# Side-chain swaps in a nanobody against an Imm1 family immunity protein

The target was an Imm1 family immunity protein from Streptomycetaceae.

Target sequence: MAAYYRNEHGESPVALRSPADVDNLIDELLGDRSENVAVLHSLERPLMPAGVPDHELMVGADGGLRGGVLAFMDDGNFVSLGPGGGRGEVIYSIMGNVAEFPERSEIPIMLVRQAVKQFLSSAGKRPACIEWQVPEIW

Starting nanobody, numbered sequentially rather than by an antibody scheme: EVQLVESGGGVVQPGRSLRLSCAASGFTFRFYHDHWVRQAPGKGLEWIGNILLESITFYNPSLKSLVTISRDDSTNTLYLQMNSLRAEDTAIYYCARSRSVKLNPDYWGKGTLVTVSS

Computed backbone of the complex, before any changes:
């Protein structure tokens, strides 16, 4: 899959091919709170005829929380659903931009890793190993 | 009030370059996918490309060598650079916003006309 999490990746995304590559990505995101989101596309899903991707997975990882977030977009718009009682503002960062996610979107980091590995192995299908919410406003 | 306003259109000679602007108000670009779309006279909509953040871009393969999409989050403005313009590039050019990476916009601009004529 192709990963975008730094400005230079817009022209040359990082290729991830194995579960170990997923773990390395997540470790990088956990280690830098100023750059802790990645945008992912499966290379095994053909582009739409106009050249646009037909899906997208966003992944955030927070080292202080030991957790993260997922957003999956295709014909629908889905965000990970975690337990109640999480923090009120779910804020991550990518390429100098604030990345805000809905309430209760944060899940344990082990599930974040598992979900991204499922995305890789399924050739870009929405991971089934976590619960999802459909946010009205996001 | 969410608004998108295109500008920079006009009459231009073939072979010249032109940069269109799309000023956004009532929202910030953040995680929205911003698109450029055009409609030639008597034709359907043609997707030009999109951008997410300031660097993640996808382009219509037939236009990829002729266009560049950029955005400036500090001025909340989206840009379309077009080079080596041809008569077939005569169209109304629209910017559009969507949450999805696909062209599924919730807001469109009114468009700006570009006429390429000798």
């Amino acid at each position: 899959m192709a990963a975008y999490y730094r400005n230079e990746h817009g022209e040359s995304p990082v290729a991830l091919r194995s579960p170990a590559d997923v773990d390395n990505l997540i470790d990088e995101l956990l280690g830098d709170r100023s750059e802790n989101v990645a945008v992912l596309h499966s290379l095994e899903r053909p582009l739409m005829p106009a050249g646009v991707p037909d899906h997208e997975l966003m992944v955030g990882a927070d080292g202080g929380l030991r957790g993260g977030v997922l957003a999956f977009m295709d014909d629908g718009n889905f965000v990970s659903l975690g337990p109640g009682g999480g923090r009120g503002e779910v804020i991550y960062s990518i390429m100098g931009n604030v990345a805000e996610f809905p309430e209760r979107s944060e899940i344990p980091i082990m599930l974040v890793r598992q979900a991204v590995k499922q995305f890789l192995s399924s050739a870009g299908k929405r991971p089934a190993c976590i619960e999802w919410q459909v946010p009205e406003i996001w | 009030e969410v608004q998108l306003v295109e500008s920079g259109g006009g009459v231009v000679q073939p072979g010249r370059s032109l940069r269109l602007s799309c000023a956004a108000s009532g929202f910030t670009f953040r995680f929205y996918h911003d698109h450029w779309v055009r409609q030639a006279p008597g034709k359907g909509l043609e997707w030009i490309g999109n951008i997410l953040l300031e660097s993640i871009t996808f382009y219509n393969p037939s236009l990829k060598s002729l266009v560049t999409i950029s955005r400036d989050d500090s001025t909340n403005t989206l840009y379309l650079q077009m080079n080596s313009l041809r008569a077939e590039d005569t169209a109304i050019y629209y910017c559009a916003r969507s949450r999805s990476v696909k062209l599924n916009p919730d807001y469109w601009g009114k468009g700006t006309l570009v006429t390429v004529s000798s």

All structures and effects on binding were computed, and none was tested experimentally.

## 1. Asn50Val and Leu52Val

Under Asn50Val and Leu52Val, the interface was predicted to become weaker. In the binder's CDR2, Asn50 had grazed target Val52 and Leu52 had rested against target Val39. Neither new valine made a steady contact, perhaps for lack of reach. The starting design remained the running best.

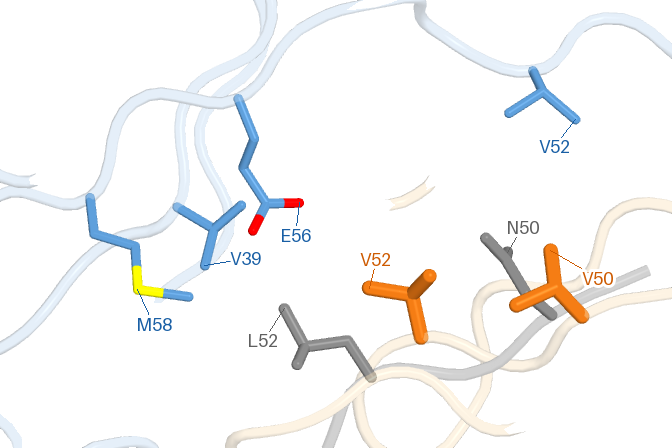
Asn50Val and Leu52Val, with old side chains gray, new ones orange, and target Val39, Val52, Glu56 and Met58 blue. Only one of the repeated predictions is pictured each time, with dashes for its possible hydrogen bonds; the description keeps to bonds found in a majority of the models.

## 2. Arg30Thr

The Arg30Thr variant was modelled as binding more strongly and became the running best. The CDR1 arginine had only brushed target Val98, and threonine lay just as lightly against target Asn97 and Val98. These marginal contacts did not explain the gain.

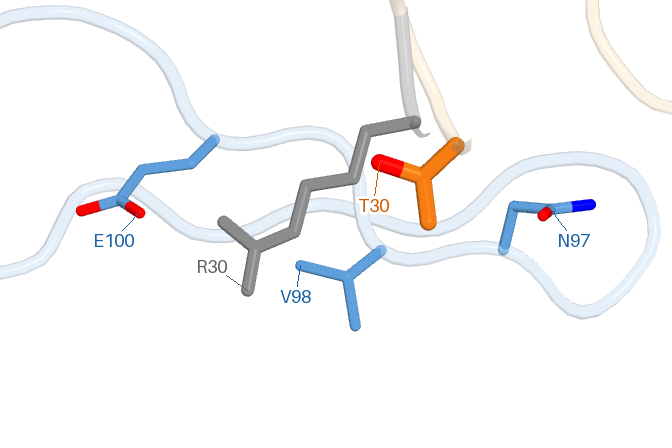
Arg30Thr beside target Asn97, Val98 and Glu100.

## 3. Asn104Ser

Asn104Ser was predicted to weaken binding and was set aside. Neither side chain at this CDR3 position touched the target steadily, and small rearrangements elsewhere offered no clear reason for the loss.

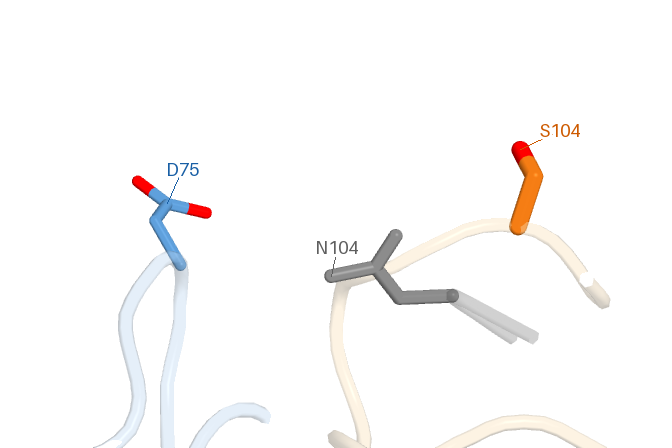
Asn104Ser with target Asp75.

## 4. Leu53Thr and Ile56Leu

With Leu53Thr and Ile56Leu in place, the nanobody was expected to bind better, and both CDR2 swaps were carried forward. Thr53 kept leucine's contacts with target Ile94 and Met95 but not Asn97, while Leu56, like isoleucine, met target Tyr4, Val39 and Met95. Binder Ser55 gained a hydrogen bond to target Asn7. The pair may have seated the loop better on this largely hydrophobic patch.

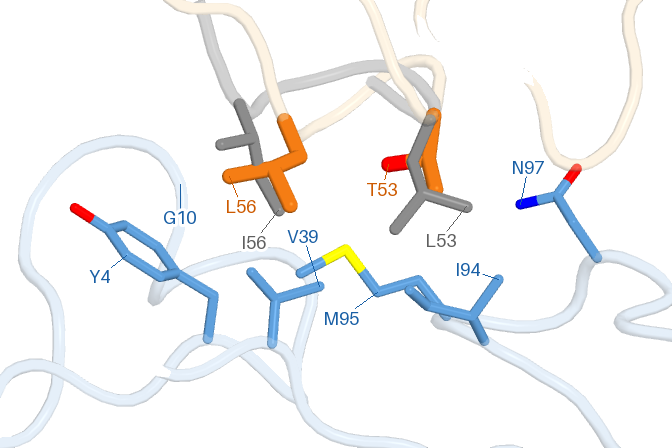
Leu53Thr and Ile56Leu among target Tyr4, Val39, Ile94, Met95 and Asn97.

## 5. Ser55Asn and Ser100Arg

The variant carrying Ser55Asn and Ser100Arg was predicted to associate far less readily than the running best. Asn55 touched target Asn7 but lacked serine's hydrogen bond to it. In CDR3, Ser100 had skimmed target Met73, Asp74 and Asn77, whereas arginine hydrogen-bonded to the backbone of target Asp74 and Asp75. Those bonds may not have repaid the cost of confining a long, charged side chain. Neither swap was kept.

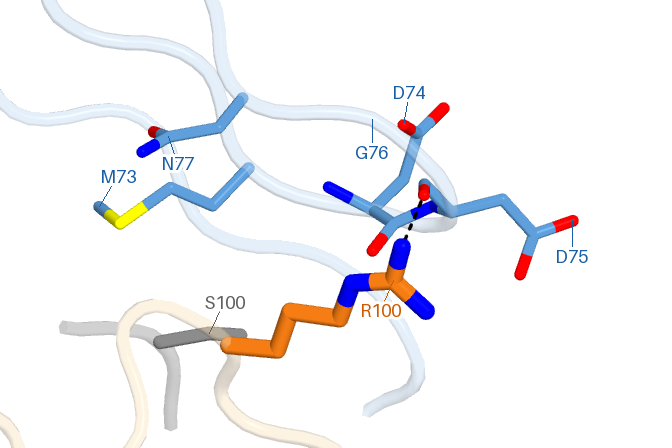
Ser100Arg near target Met73, Asp74, Asp75 and Asn77.

## 6. Ser55Asn and Lys102Ser

Under Ser55Asn and Lys102Ser, predicted binding stayed about the same, so the running best stood. Here Asn55 preserved the hydrogen bond to target Asn7. Lys102 in CDR3 had touched target Met48, Asp54 and Asp74 and formed a salt bridge with Asp75; serine retained only the Asp54 contact. The salt bridge therefore seemed dispensable, and Arg100 became the likelier cause of the previous step's loss.

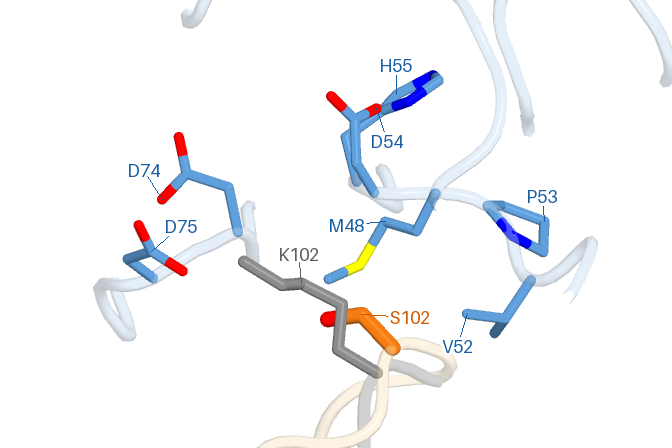
Lys102Ser near target Met48, Asp54, Asp74 and Asp75.

## 7. Ser55Phe and Ser100Val

The Ser55Phe and Ser100Val variant was computed to bind far less strongly and was discarded. Both swaps replaced small polar residues with hydrophobic ones, and the first removed the hydroxyl that had bonded to target Asn7. No reliable binding geometry emerged, so contacts could not explain the result.

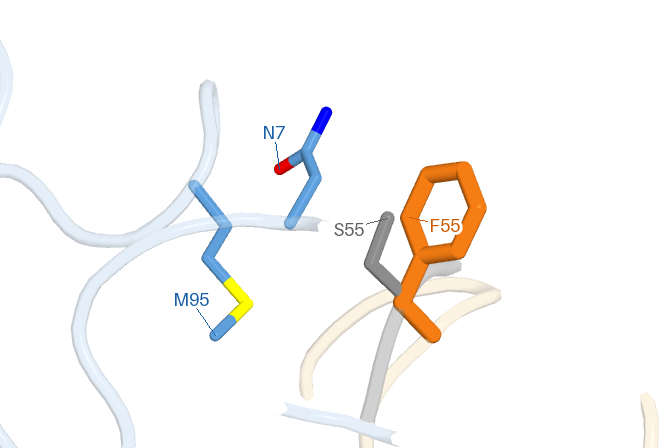
Ser55Phe with target Asn7 and Met95.

## 8. His33Arg and Thr53Phe

His33Arg with Thr53Phe was predicted to weaken binding greatly and was not retained. In CDR1, histidine's hydrogen bond and packing with target Glu56 gave way to a salt bridge. Phe53 still met target Ile94 but exchanged Met95 for Asn97, and binder Phe31 lost target Ile94. The two larger side chains may have displaced their neighbours.

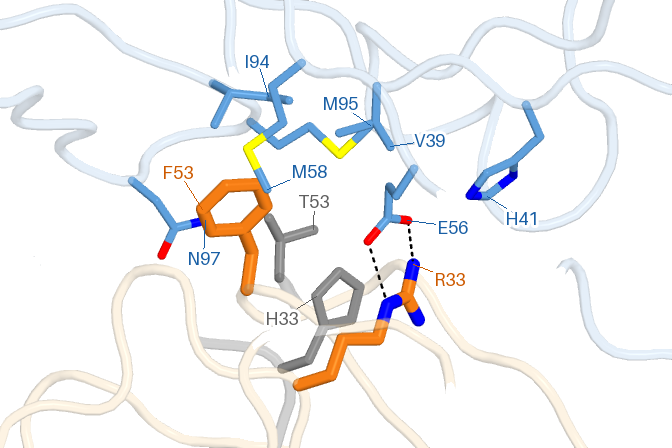
His33Arg and Thr53Phe among target Glu56, Ile94, Met95 and Asn97.

## 9. Arg99Ile and Ser100Tyr

With Arg99Ile and Ser100Tyr in CDR3, the nanobody was expected to bind far worse, and the pair was dropped. Arg99 had lain against target Trp138, and Ser100 had lightly touched the region around target Met73. The new complex was too uncertain for its contacts to be interpreted.

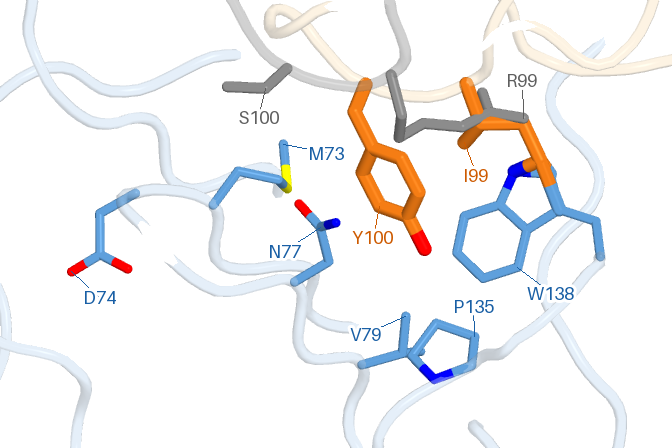
Arg99Ile and Ser100Tyr with target Met73, Asp74, Asn77 and Trp138.

## 10. Thr57Ile

The Thr57Ile variant was predicted to associate about as readily as the running best, which stayed unchanged. Neither residue at this CDR2 position made a lasting target contact, so the added hydrophobic surface probably had nothing to cover.

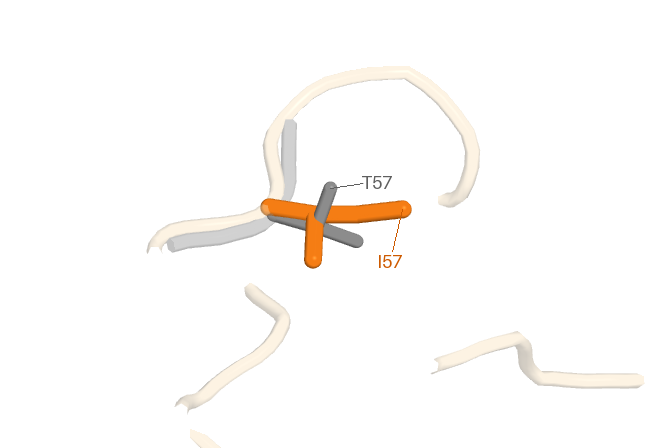
Thr57Ile, with no target residue close enough to be drawn.

## 11. Ser55Tyr and Lys102Met

Under Ser55Tyr and Lys102Met, the modelled interface became stronger, and both swaps entered the running best. Tyr55 gave up serine's hydrogen bond but lay against target Asn7 and Met95. Met102 lost lysine's contacts with target Met48 and Asp75, kept Asp54 and Asp74, and added His55 and Met73. Binder Val101 also gained contact with target His41 and, through its backbone, a hydrogen bond to target Glu56. Better packing plausibly outweighed the lost polar bonds, although neither swap was tested alone.

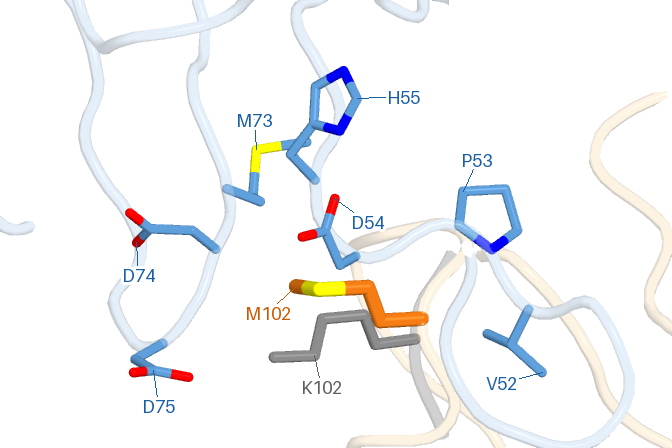
Lys102Met among target Asp54, His55, Met73, Asp74 and Asp75.

## 12. Tyr32Ile and Arg99Phe

The Tyr32Ile and Arg99Phe variant was modelled as binding far less strongly and was set aside. In CDR1, Ile32 lost tyrosine's faint contact with target Trp138. Phe99 still lay against that tryptophan but could not reproduce arginine's hydrogen bond to its backbone, suggesting that aromatic packing was an inadequate substitute.

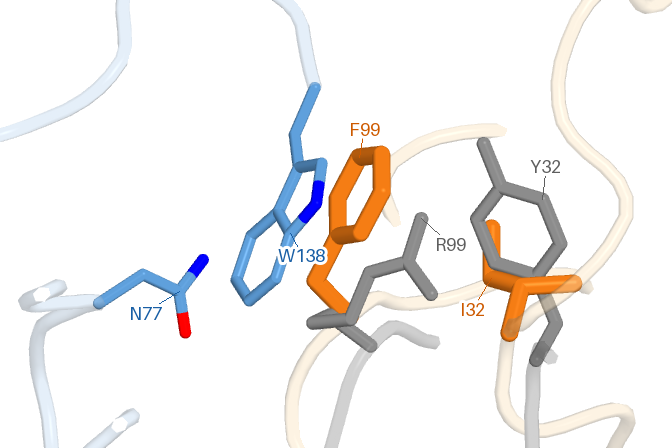
Tyr32Ile and Arg99Phe near target Asn77 and Trp138.

## 13. Glu54Gln and Tyr55Val

Glu54Gln with Tyr55Val was predicted to weaken binding and was not kept. In CDR2, Glu54 had grazed target Asn97, while glutamine made no steady contact. Val55 still touched target Asn7 but lost Met95, probably because it lacked the reach of the tyrosine ring.

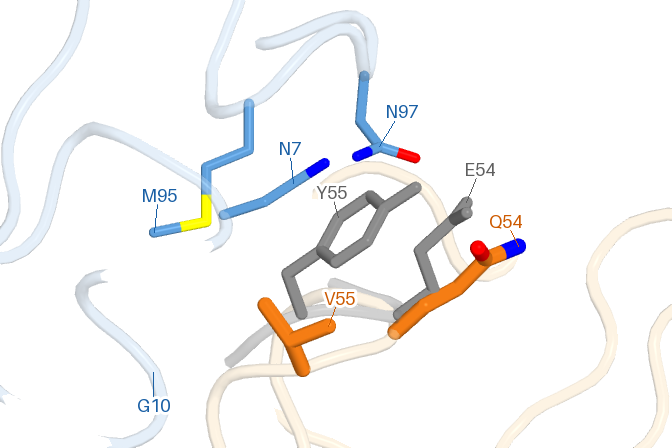
Glu54Gln and Tyr55Val beside target Asn7, Met95 and Asn97.

## 14. Thr53Leu

With Thr53Leu in place, the nanobody was expected to bind far worse, so threonine stayed. In the running best it touched target Ile94, Met95 and Asn97, whereas leucine met only Ile94; binder Leu56 also lost target Met95. This step isolated position 53 and suggested that, in this version of the loop, compact shape mattered more than hydrophobicity.

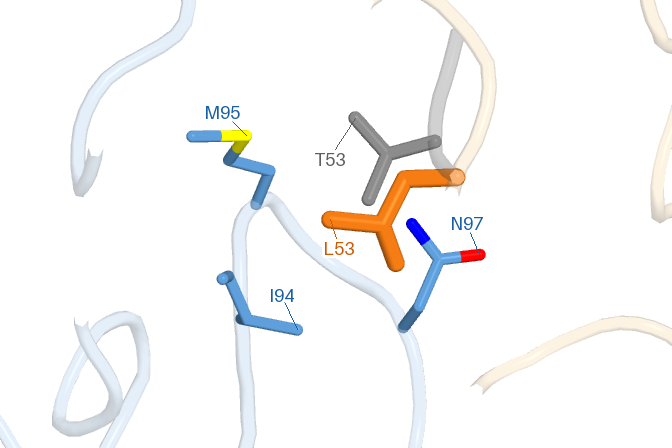
Thr53Leu beside target Ile94, Met95 and Asn97.

## 15. Tyr55Val and Phe58Val

The variant carrying Tyr55Val and Phe58Val was predicted to associate far less readily and was discarded. Val55 again lost target Met95, Val58 lost the CDR2 ring's contacts with target Tyr4 and His41, and the nanobody shifted on the target. The larger loss than in step 13, which shared Tyr55Val, pointed to Phe58 as an anchor.

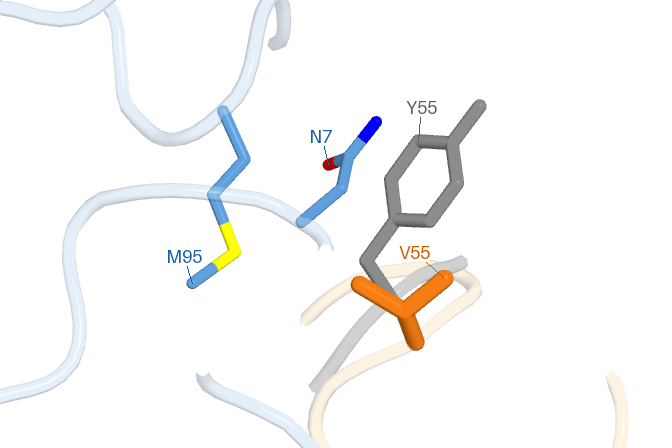
Tyr55Val with target Asn7 and Met95.

## 16. Tyr32Trp and Tyr55Arg

Under Tyr32Trp and Tyr55Arg, the computed interface became far weaker, and neither swap was kept. Despite its size, Trp32 lost tyrosine's slight contact with target Trp138. Arg55, like valine, retained target Asn7 but not Met95, so length alone apparently could not replace the ring.

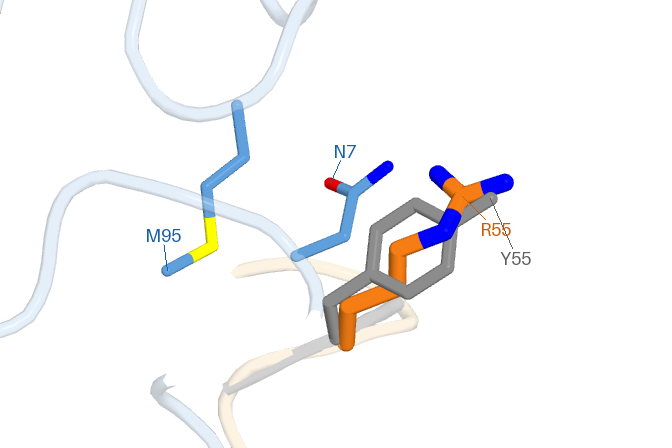
Tyr55Arg with target Asn7 and Met95.

## 17. Arg99Phe and Met102Leu

The Arg99Phe and Met102Leu variant was modelled as binding far less strongly and was dropped. Phe99 lost arginine's hold on target Trp138 and merely brushed target Met58, Met73 and Asn77. Leu102 kept target Asp54 and Asp74 but lost His55 and Met73, perhaps because a branched chain could not follow methionine's path.

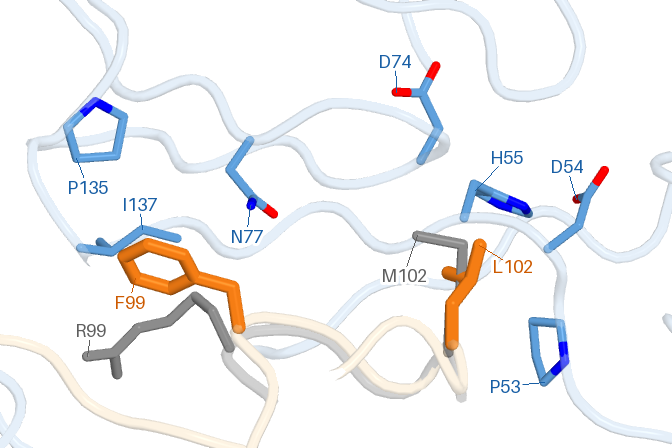
Arg99Phe and Met102Leu near target Asp54, His55, Asp74 and Asn77.

## 18. Met102Trp

Met102Trp was predicted to weaken binding greatly and was not retained. Tryptophan touched only target Met48, abandoning methionine's contacts with target Asp54, His55, Met73 and Asp74. The rigid indole was probably too bulky for that space.

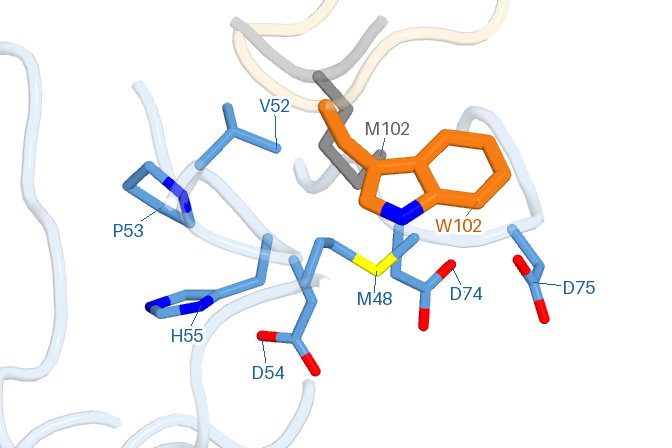
Met102Trp among target Met48, Asp54, His55 and Asp74.

## The best design and what the predictions favored

The best variant, from step 11, carried Arg30Thr, Leu53Thr, Ser55Tyr, Ile56Leu and Lys102Met. It was predicted to bind far better than the start, with a confidently modelled interface.

Its sequence: EVQLVESGGGVVQPGRSLRLSCAASGFTFTFYHDHWVRQAPGKGLEWIGNILTEYLTFYNPSLKSLVTISRDDSTNTLYLQMNSLRAEDTAIYYCARSRSVMLNPDYWGKGTLVTVSS

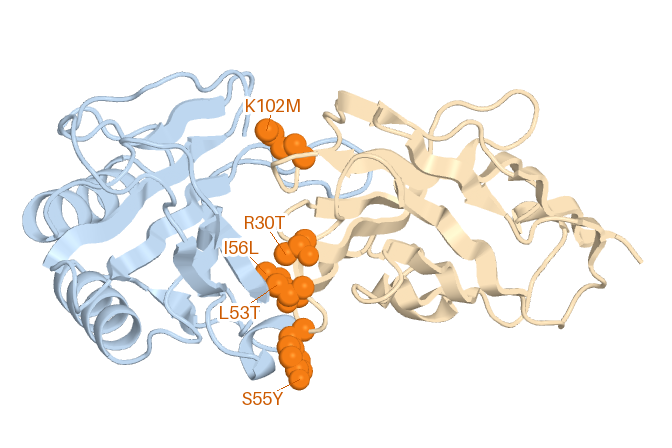
The final complex, with the target pale blue, the binder pale orange and side chains that differ from the start as orange spheres.

In CDR2, the predictions favored a compact threonine at 53 against target Ile94, Met95 and Asn97, tyrosine at 55 spanning target Asn7 and Met95, leucine at 56 against target Tyr4, Val39 and Met95, and an aromatic ring at 58 beside target Tyr4 and His41. In CDR1, they preferred threonine to arginine at 30. Binder Phe31, never varied, covered a patch including target Met58, Ile94 and Phe101, while binder His33 hydrogen-bonded to target Glu56.

In CDR3, the favored arrangement had Arg99 bonded to the backbone of target Trp138, a small serine at 100, Val101 against target His41, Pro53 and Glu56, and a flexible methionine at 102 reaching target His55 and Met73.

The clearest changes to avoid were leucine at binder position 53, tryptophan at 102 and, less severely, serine at 104, each tested alone. The predictions also disfavored shortening 52 or 58, enlarging 33 or 100, and placing a hydrophobic residue at 99, although that evidence came only from paired swaps.